Substitutions in a minibinder against an Escherichia coli LuxR family transcriptional regulator

The surface covered by the binder on this E. coli LuxR family transcriptional regulator comprised a helix near the N-terminus and a neighbouring stretch of helix and loop from later in the chain. It combined aliphatic and aromatic side chains with several charged ones.

Target sequence: MLIIIMTRDRYLEYGLMRILSGYQVTTGRELFNAGKQRQSLPEDSYVILCDRNLERLTYSMFCGRRFLVIPVSSVRCLTDIRQTIRRGAWLFGHTARPLTRTEMVVVFGVVFHDYGFTFLADRLGITMKTVCAHLYNAMEKNGMRGVSIKYLCNTIDR

Starting binder, 80 residues: SKARLKALKKILRKIIKRAKKLKKRFPGNKKVDESLEAAQNLLKSVNDPDEFIFKLWRVIGAVEYIGNGAEEAEEEAAAQ

This is the structural model for those sequences.
Amino acid sequence: MLIIIMTRDRYLEYGLMRILSGYQVTTGRELFNAGKQRQSLPEDSYVILCDRNLERLTYSMFCGRRFLVIPVSSVRCLTDIRQTIRRGAWLFGHTARPLTRTEMVVVFGVVFHDYGFTFLADRLGITMKTVCAHLYNAMEKNGMRGVSIKYLCNTIDR
Amino acid sequence: SKARLKALKKILRKIIKRAKKLKKRFPGNKKVDESLEAAQNLLKSVNDPDEFIFKLWRVIGAVEYIGNGAEEAEEEAAAQ
């Protein structure tokens, strides 16, 4: 089980890394760093502590994998994390293919960091056409064929 | 409970001690002063353990993030 912290608040990110040091824990910034492609992504269960406005990004990136999303604002202590893991609404990848690590890195870079395609292509050592192909594949795997990647940046108004 | 809050406050006092050392090392650093003030205010103003732990996580992160940034800036200045 890998815990992934997906927050834009750097202070909260640092604090959670310290408090959760007893777990296998990392950050989205570290795991999906375009300049550090050599980290393996184990086939395991993922617990994502994320900002509420990053939920669309999170569900889309972990499509096809076993994962649990926990809004950071809902976690009050380590006991809450343990209880949510035991009783949580785990998602299981029933779709045929999860996103590749490169697809996840590209989606994360565009949505979380607002990177341009040229910048991502340069960091990954690939062409802009290949970056676009990764984004297209990621959206297709999510059942969002032809939908703009920018959809993952926004919360649906109700 | 009160025992849980007592344990959390003990952790916060260690963080305040860290922040005070940072203030002595980096006098006049505005972000260091703000992180110490935030830690002290949390200790004084919050008695609900659930609210306390949530704010404590962010305060720990602020002190460490700002402290590391101040140390990096000092190292960069010494290299020039």

On the target, the first part ran from Asp9 to Ile19 and the second from Val72 to Ile81. The starting binder could not be placed on the target with confidence. All structures and binding effects described here were computed, and none was measured. Substituted positions lay in the binder's third helix unless otherwise stated.

1. The first design carried R58Y, at a position whose contacts were unknown because the starting pose was uncertain. After this substitution, the predicted affinity for the target was lower. The tyrosine variant had no reliable pose either, so contacts could not explain the drop. The starting binder remained the working design.

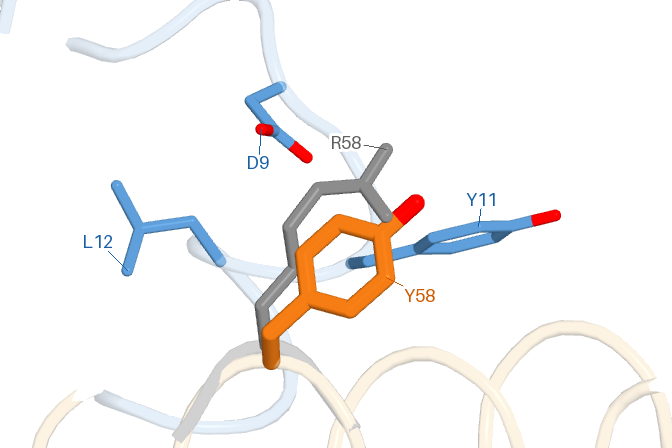
R58Y is shown with the old side chain in gray, the new one in orange, and target Asp9, Tyr11 and Leu12 in blue. Only one of the repeated predictions is pictured each time, with dashes for its possible hydrogen bonds; only those that persist from model to model count as bonds in the text.

2. A62M lengthened Ala62, which likewise had no assignable contacts. In essence, the substitution pushed predicted binding upward. The binder now took a defined position, with Met62 against target Tyr11. The flexible, nonpolar methionine probably reached an aromatic surface that alanine was too short to cover. A62M entered the working design.

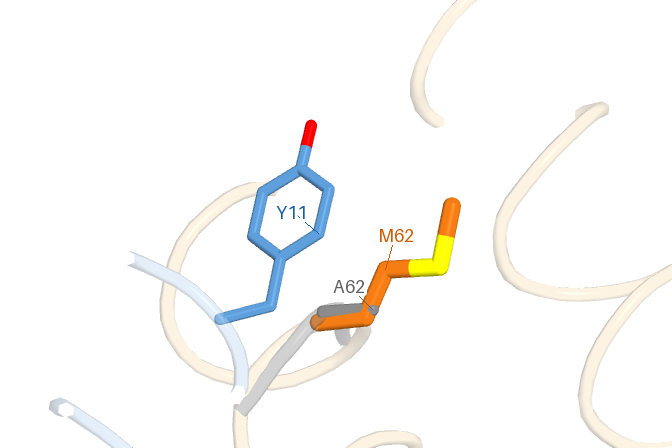
A62M is shown beside target Tyr11.

3. E64D+Y65R changed two neighbours. Glu64 had rested against target Tyr14 and Arg18, forming a salt bridge with the latter, while Tyr65 had lain against target Arg10, Tyr11 and Tyr14. The binder with this pair was a weaker predicted hit than the working design. Its placement became uncertain, and the pair was dropped. Aspartate may have been too short for the salt bridge, or arginine unwelcome beside target Arg10, but the two effects were not separated.

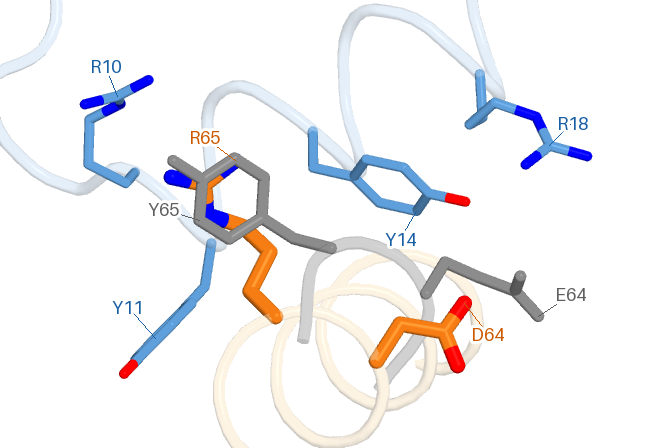
E64D+Y65R is shown with target Arg10, Tyr11, Tyr14 and Arg18.

4. W57Q+I66R replaced Trp57, which had contacted target Leu16, Ile19, Val75 and Cys77, and Ile66, which had touched target Tyr11. After these substitutions, the computed affinity was far lower. No dependable pose remained, and neither was kept. Both put polar groups where hydrophobic side chains had covered the target, a likely cost, although the share of each was unknown.

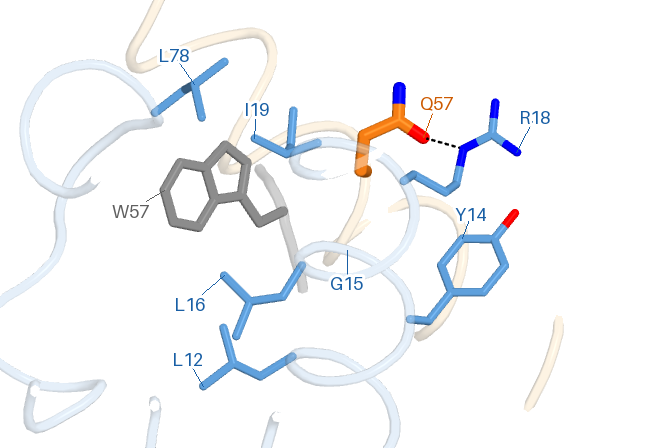
W57Q is shown among target Leu12, Tyr14, Gly15, Leu16, Arg18, Ile19 and Leu78.

5. R58K exchanged one positive side chain for another. In the working design, Arg58 formed a salt bridge with target Asp9 and leaned on target Tyr11 and Leu12. The exchange pushed modelled binding downward. The lysine variant could not be placed reliably, suggesting that charge alone was insufficient and that the reach or flat guanidinium group of arginine mattered. Arg58 stayed.

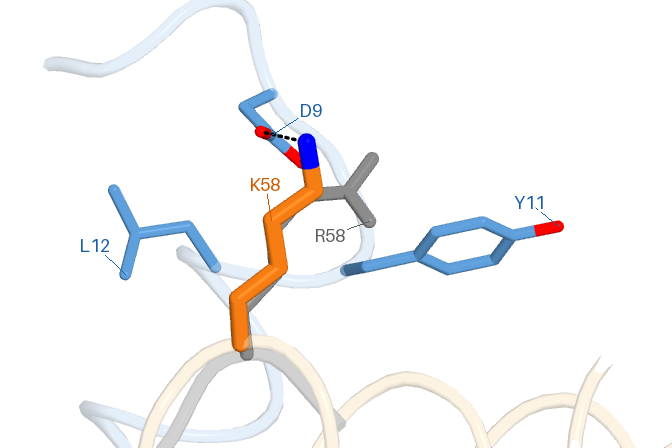
R58K is shown near target Asp9, Tyr11 and Leu12.

6. I53E put an acid in place of Ile53, which had sat against target Arg76 and Cys77. The binder with I53E was predicted to be a far stronger hit than the working design. Glu53 kept the Cys77 contact and formed a hydrogen bond to the backbone of target Leu78. Elsewhere, binder Trp57 gained target Ile81, and binder Arg58 lost target Leu12. The carboxylate probably anchored this end of the helix by accepting a bond from a backbone amide, which an isoleucine side chain cannot do. I53E was carried forward with A62M.

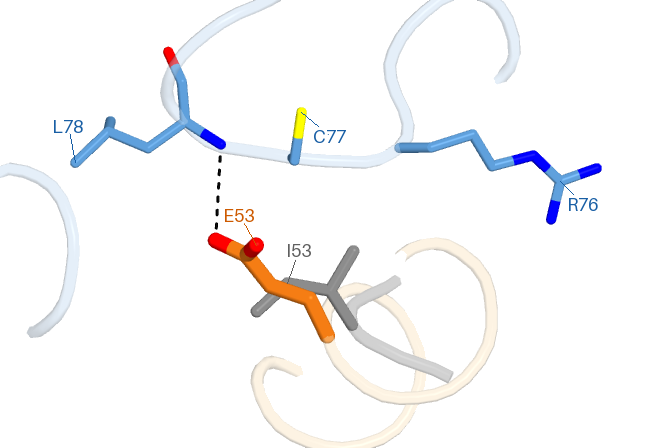
I53E is shown with target Arg76, Cys77 and Leu78.

7. Y65F removed the hydroxyl from Tyr65, which had lain against target Arg10, Tyr11 and Tyr14. After Y65F, the predicted affinity was about the same. Phenylalanine touched the same residues, so the ring appeared to provide the useful contact and the hydroxyl little. The working design retained Tyr65.

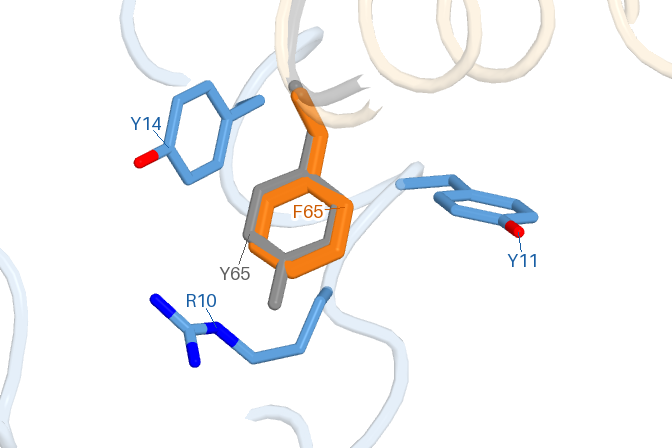
Y65F is shown against target Arg10, Tyr11 and Tyr14.

8. W57F changed the ring system of Trp57, which by then contacted target Leu16, Ile19, Val75, Cys77, Leu78 and Ile81. Overall, it moved computed binding downward. Phe57 lost Val75 and Ile81 but held the rest. Binder Phe54 also shifted from target Leu12 and Val72 to Val75 and Arg76, making a backbone-to-backbone hydrogen bond with Arg76. The smaller ring seemed to fill this broad hydrophobic patch less completely, and Trp57 was kept.

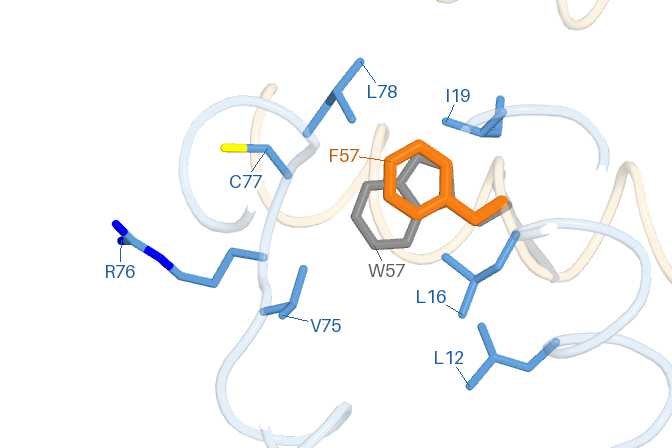
W57F is shown among target Leu12, Leu16, Ile19, Val75, Arg76, Cys77 and Leu78.

9. F54Y added a hydroxyl to Phe54, which had nestled against target Leu12 and Val72. The binder with F54Y was modelled as a weaker hit than the working design. Tyr54 only grazed target Leu12, Val72, Val75 and Arg76, and binder Trp57 lost target Ile81. The hydroxyl was perhaps too polar or too bulky for this nonpolar spot. Phe54 stayed.

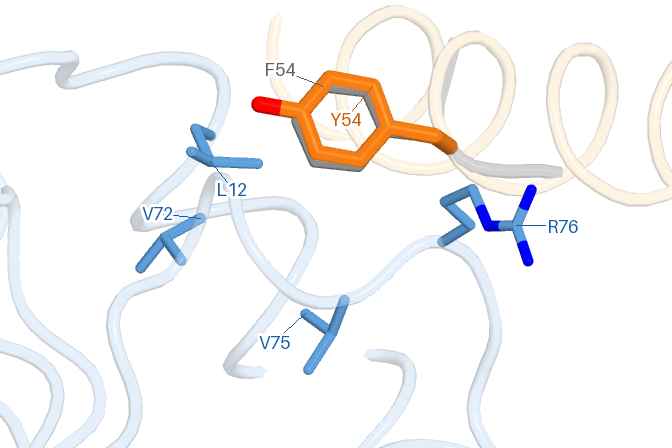
F54Y is shown with target Leu12, Val72, Val75 and Arg76.

10. D50E+G61Q lengthened Asp50, which had touched target Arg76, and gave a side chain to Gly61, which had lightly brushed target Tyr11, Tyr14 and Gly15. After this pair, the expected affinity was far lower. The binder no longer had a well-defined position, and both substitutions were discarded. Glutamine may have lacked room where the two helices approached closely, although a cost from D50E could not be excluded.

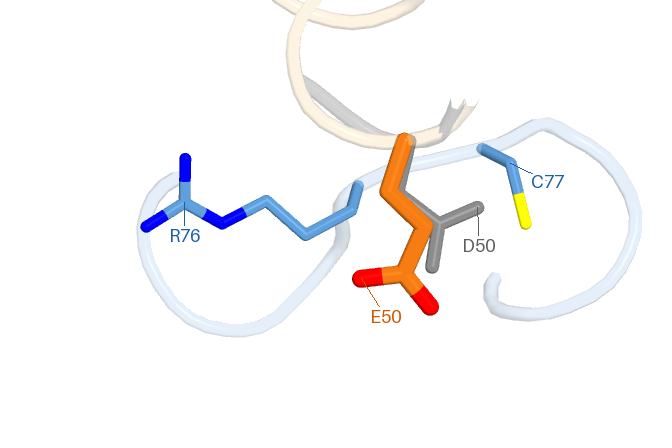
D50E is shown near target Arg76 and Cys77, with the variant laid onto the earlier design's pose.

11. E53R+I60W replaced Glu53, which had contacted target Cys77 and the Leu78 backbone, and Ile60, which had rested on target Arg18. Together they pushed predicted binding sharply downward. Arg53 only skimmed Leu78, without the hydrogen bond, and Trp60 scarcely met Arg18. Contacts also rearranged at binder Asp50, Phe54, Trp57 and Arg58. Loss of the acceptor and addition of a bulky ring were both plausible causes, and neither substitution was retained.

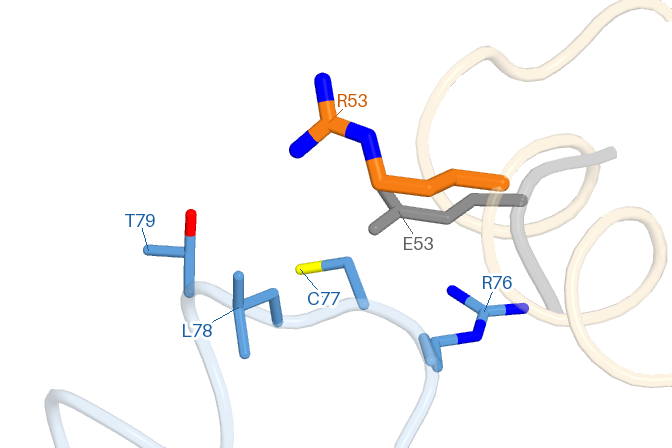
E53R is shown with target Arg76, Cys77, Leu78 and Thr79.

12. I11R+N68E changed Ile11 in the binder's first helix, which had no consistent target contact, and Asn68, which had just reached target Tyr14. The binder with both was a stronger predicted hit than the working design. Glu68 lay against Tyr14 and hydrogen-bonded to it, while Arg11 made only glancing contact with target Arg18 and Ile19. The longer glutamate offered a possible explanation, but neither substitution was tested alone. Both joined the working design.

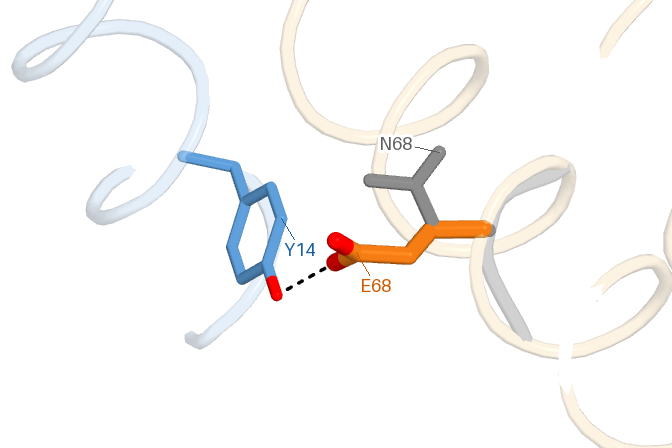
N68E is shown beside target Tyr14.

13. R58N put a short, neutral amide in place of Arg58, then paired with target Asp9 and touching target Tyr11. After R58N, the modelled affinity was lower. Asn58 made only marginal contact with target Asp9, Tyr11, Leu12 and Arg158, and target Leu12 met binder Trp57 instead of Phe54. Asparagine presumably lacked both the reach and the charge to replace arginine, which was kept.

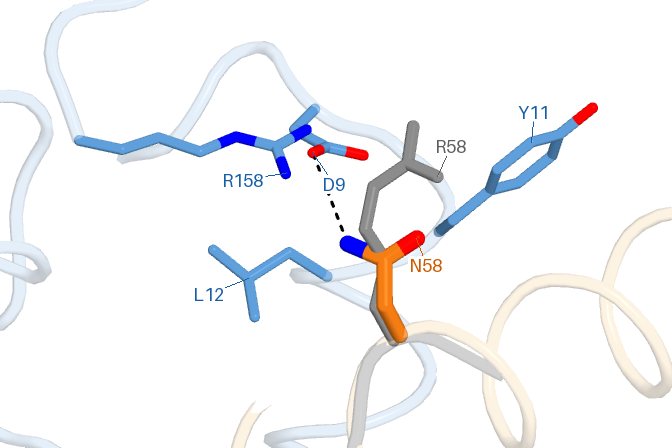
R58N is shown with target Asp9, Tyr11, Leu12 and Arg158.

14. I60E introduced an acid where Ile60 had lain against target Arg18. Basically, it drove computed binding far downward. Glu60 formed no salt bridge with Arg18 and merely brushed target Ile19. Binder Phe54 lost target Val72, while binder Arg58 gained target Leu12. Isoleucine had probably covered the nonpolar stem of Arg18, a role poorly suited to a carboxylate despite the opposite charges. Ile60 stayed.

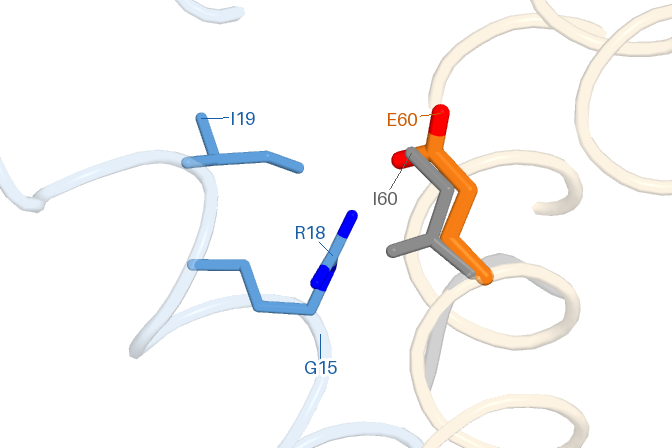
I60E is shown near target Gly15, Arg18 and Ile19.

15. E53D removed one methylene from Glu53, which had touched target Cys77 and bonded to the Leu78 backbone. The binder with E53D was computed to be a far weaker hit than the working design. Asp53 kept Cys77 but lost the hydrogen bond, and binder Ile60 came away from target Arg18. Since the charge was unchanged, reach to the backbone was the likely requirement. Glu53 was retained.

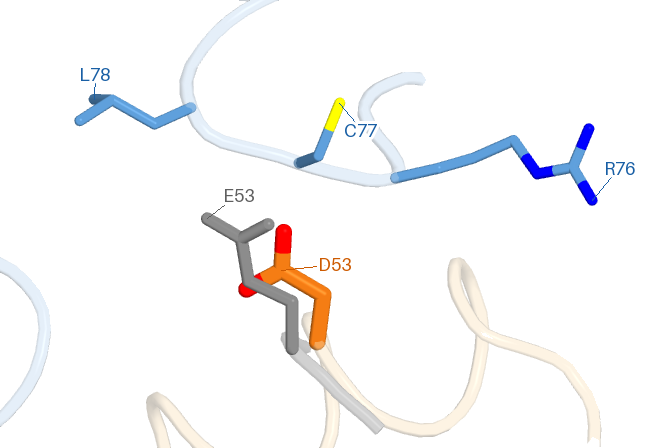
E53D is shown with target Arg76, Cys77 and Leu78.

16. R58Q placed glutamine where Arg58 had formed its salt bridge with target Asp9 and leaned on target Tyr11. This pushed predicted binding steeply downward. Gln58 hydrogen-bonded to Asp9 and touched target Leu12, as binder Trp57 now did, but it no longer lay against Tyr11. A neutral hydrogen bond apparently could not replace arginine's interactions, although the contacts did not explain why glutamine cost more than asparagine. The working design was unchanged.

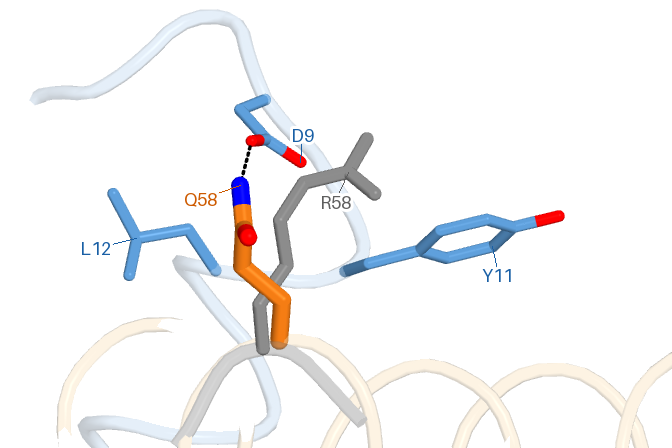
R58Q is shown with target Asp9, Tyr11 and Leu12.

The best of the series was design 12, carrying I11R+I53E+A62M+N68E relative to the start. Its predicted binding was far better than that of the starting binder, and its interface was modelled with confidence.

Final sequence: SKARLKALKKRLRKIIKRAKKLKKRFPGNKKVDESLEAAQNLLKSVNDPDEFEFKLWRVIGMVEYIGEGAEEAEEEAAAQ

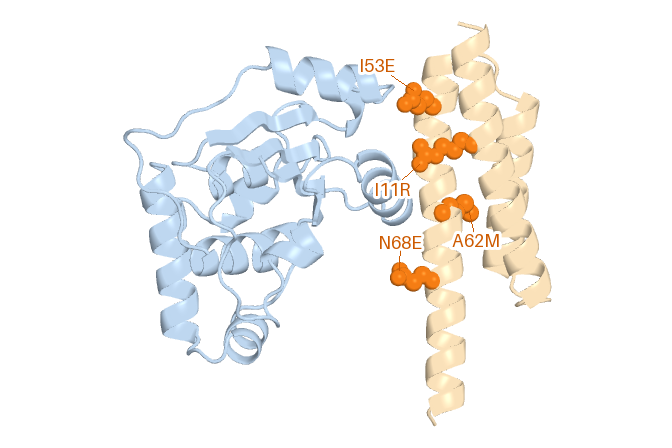
The whole final complex is shown with the target in pale blue, the binder in pale orange, and side chains that differ from the start as orange spheres.

For this target, the predictions favored an interface carried by the binder's third helix, with a hydrophobic core and polar contacts of suitable length. In the core, Trp57 spanned target Leu16, Ile19 and Val75 through Leu78, Phe54 covered target Leu12 and Val72, and Ile60 lay on target Arg18. Target Tyr11 was best served by a long nonpolar side chain at binder position 62, alongside Ile66 and either tyrosine or phenylalanine at 65. The preferred polar anchors were Glu53 for the target's Leu78 backbone and Arg58 for its Asp9. Binder Glu68, bonded to target Tyr14, was favored in combination with Arg11.

The predictions disfavored a shorter acid at binder position 53, a ring hydroxyl at 54, a smaller ring at 57, an acid at 60, and every replacement tried for Arg58, including lysine. E64D+Y65R, W57Q+I66R, D50E+G61Q and E53R+I60W were also disfavored, though only as pairs. At the polar anchors, preserving charge was not enough, and side-chain length and shape appeared to matter as well.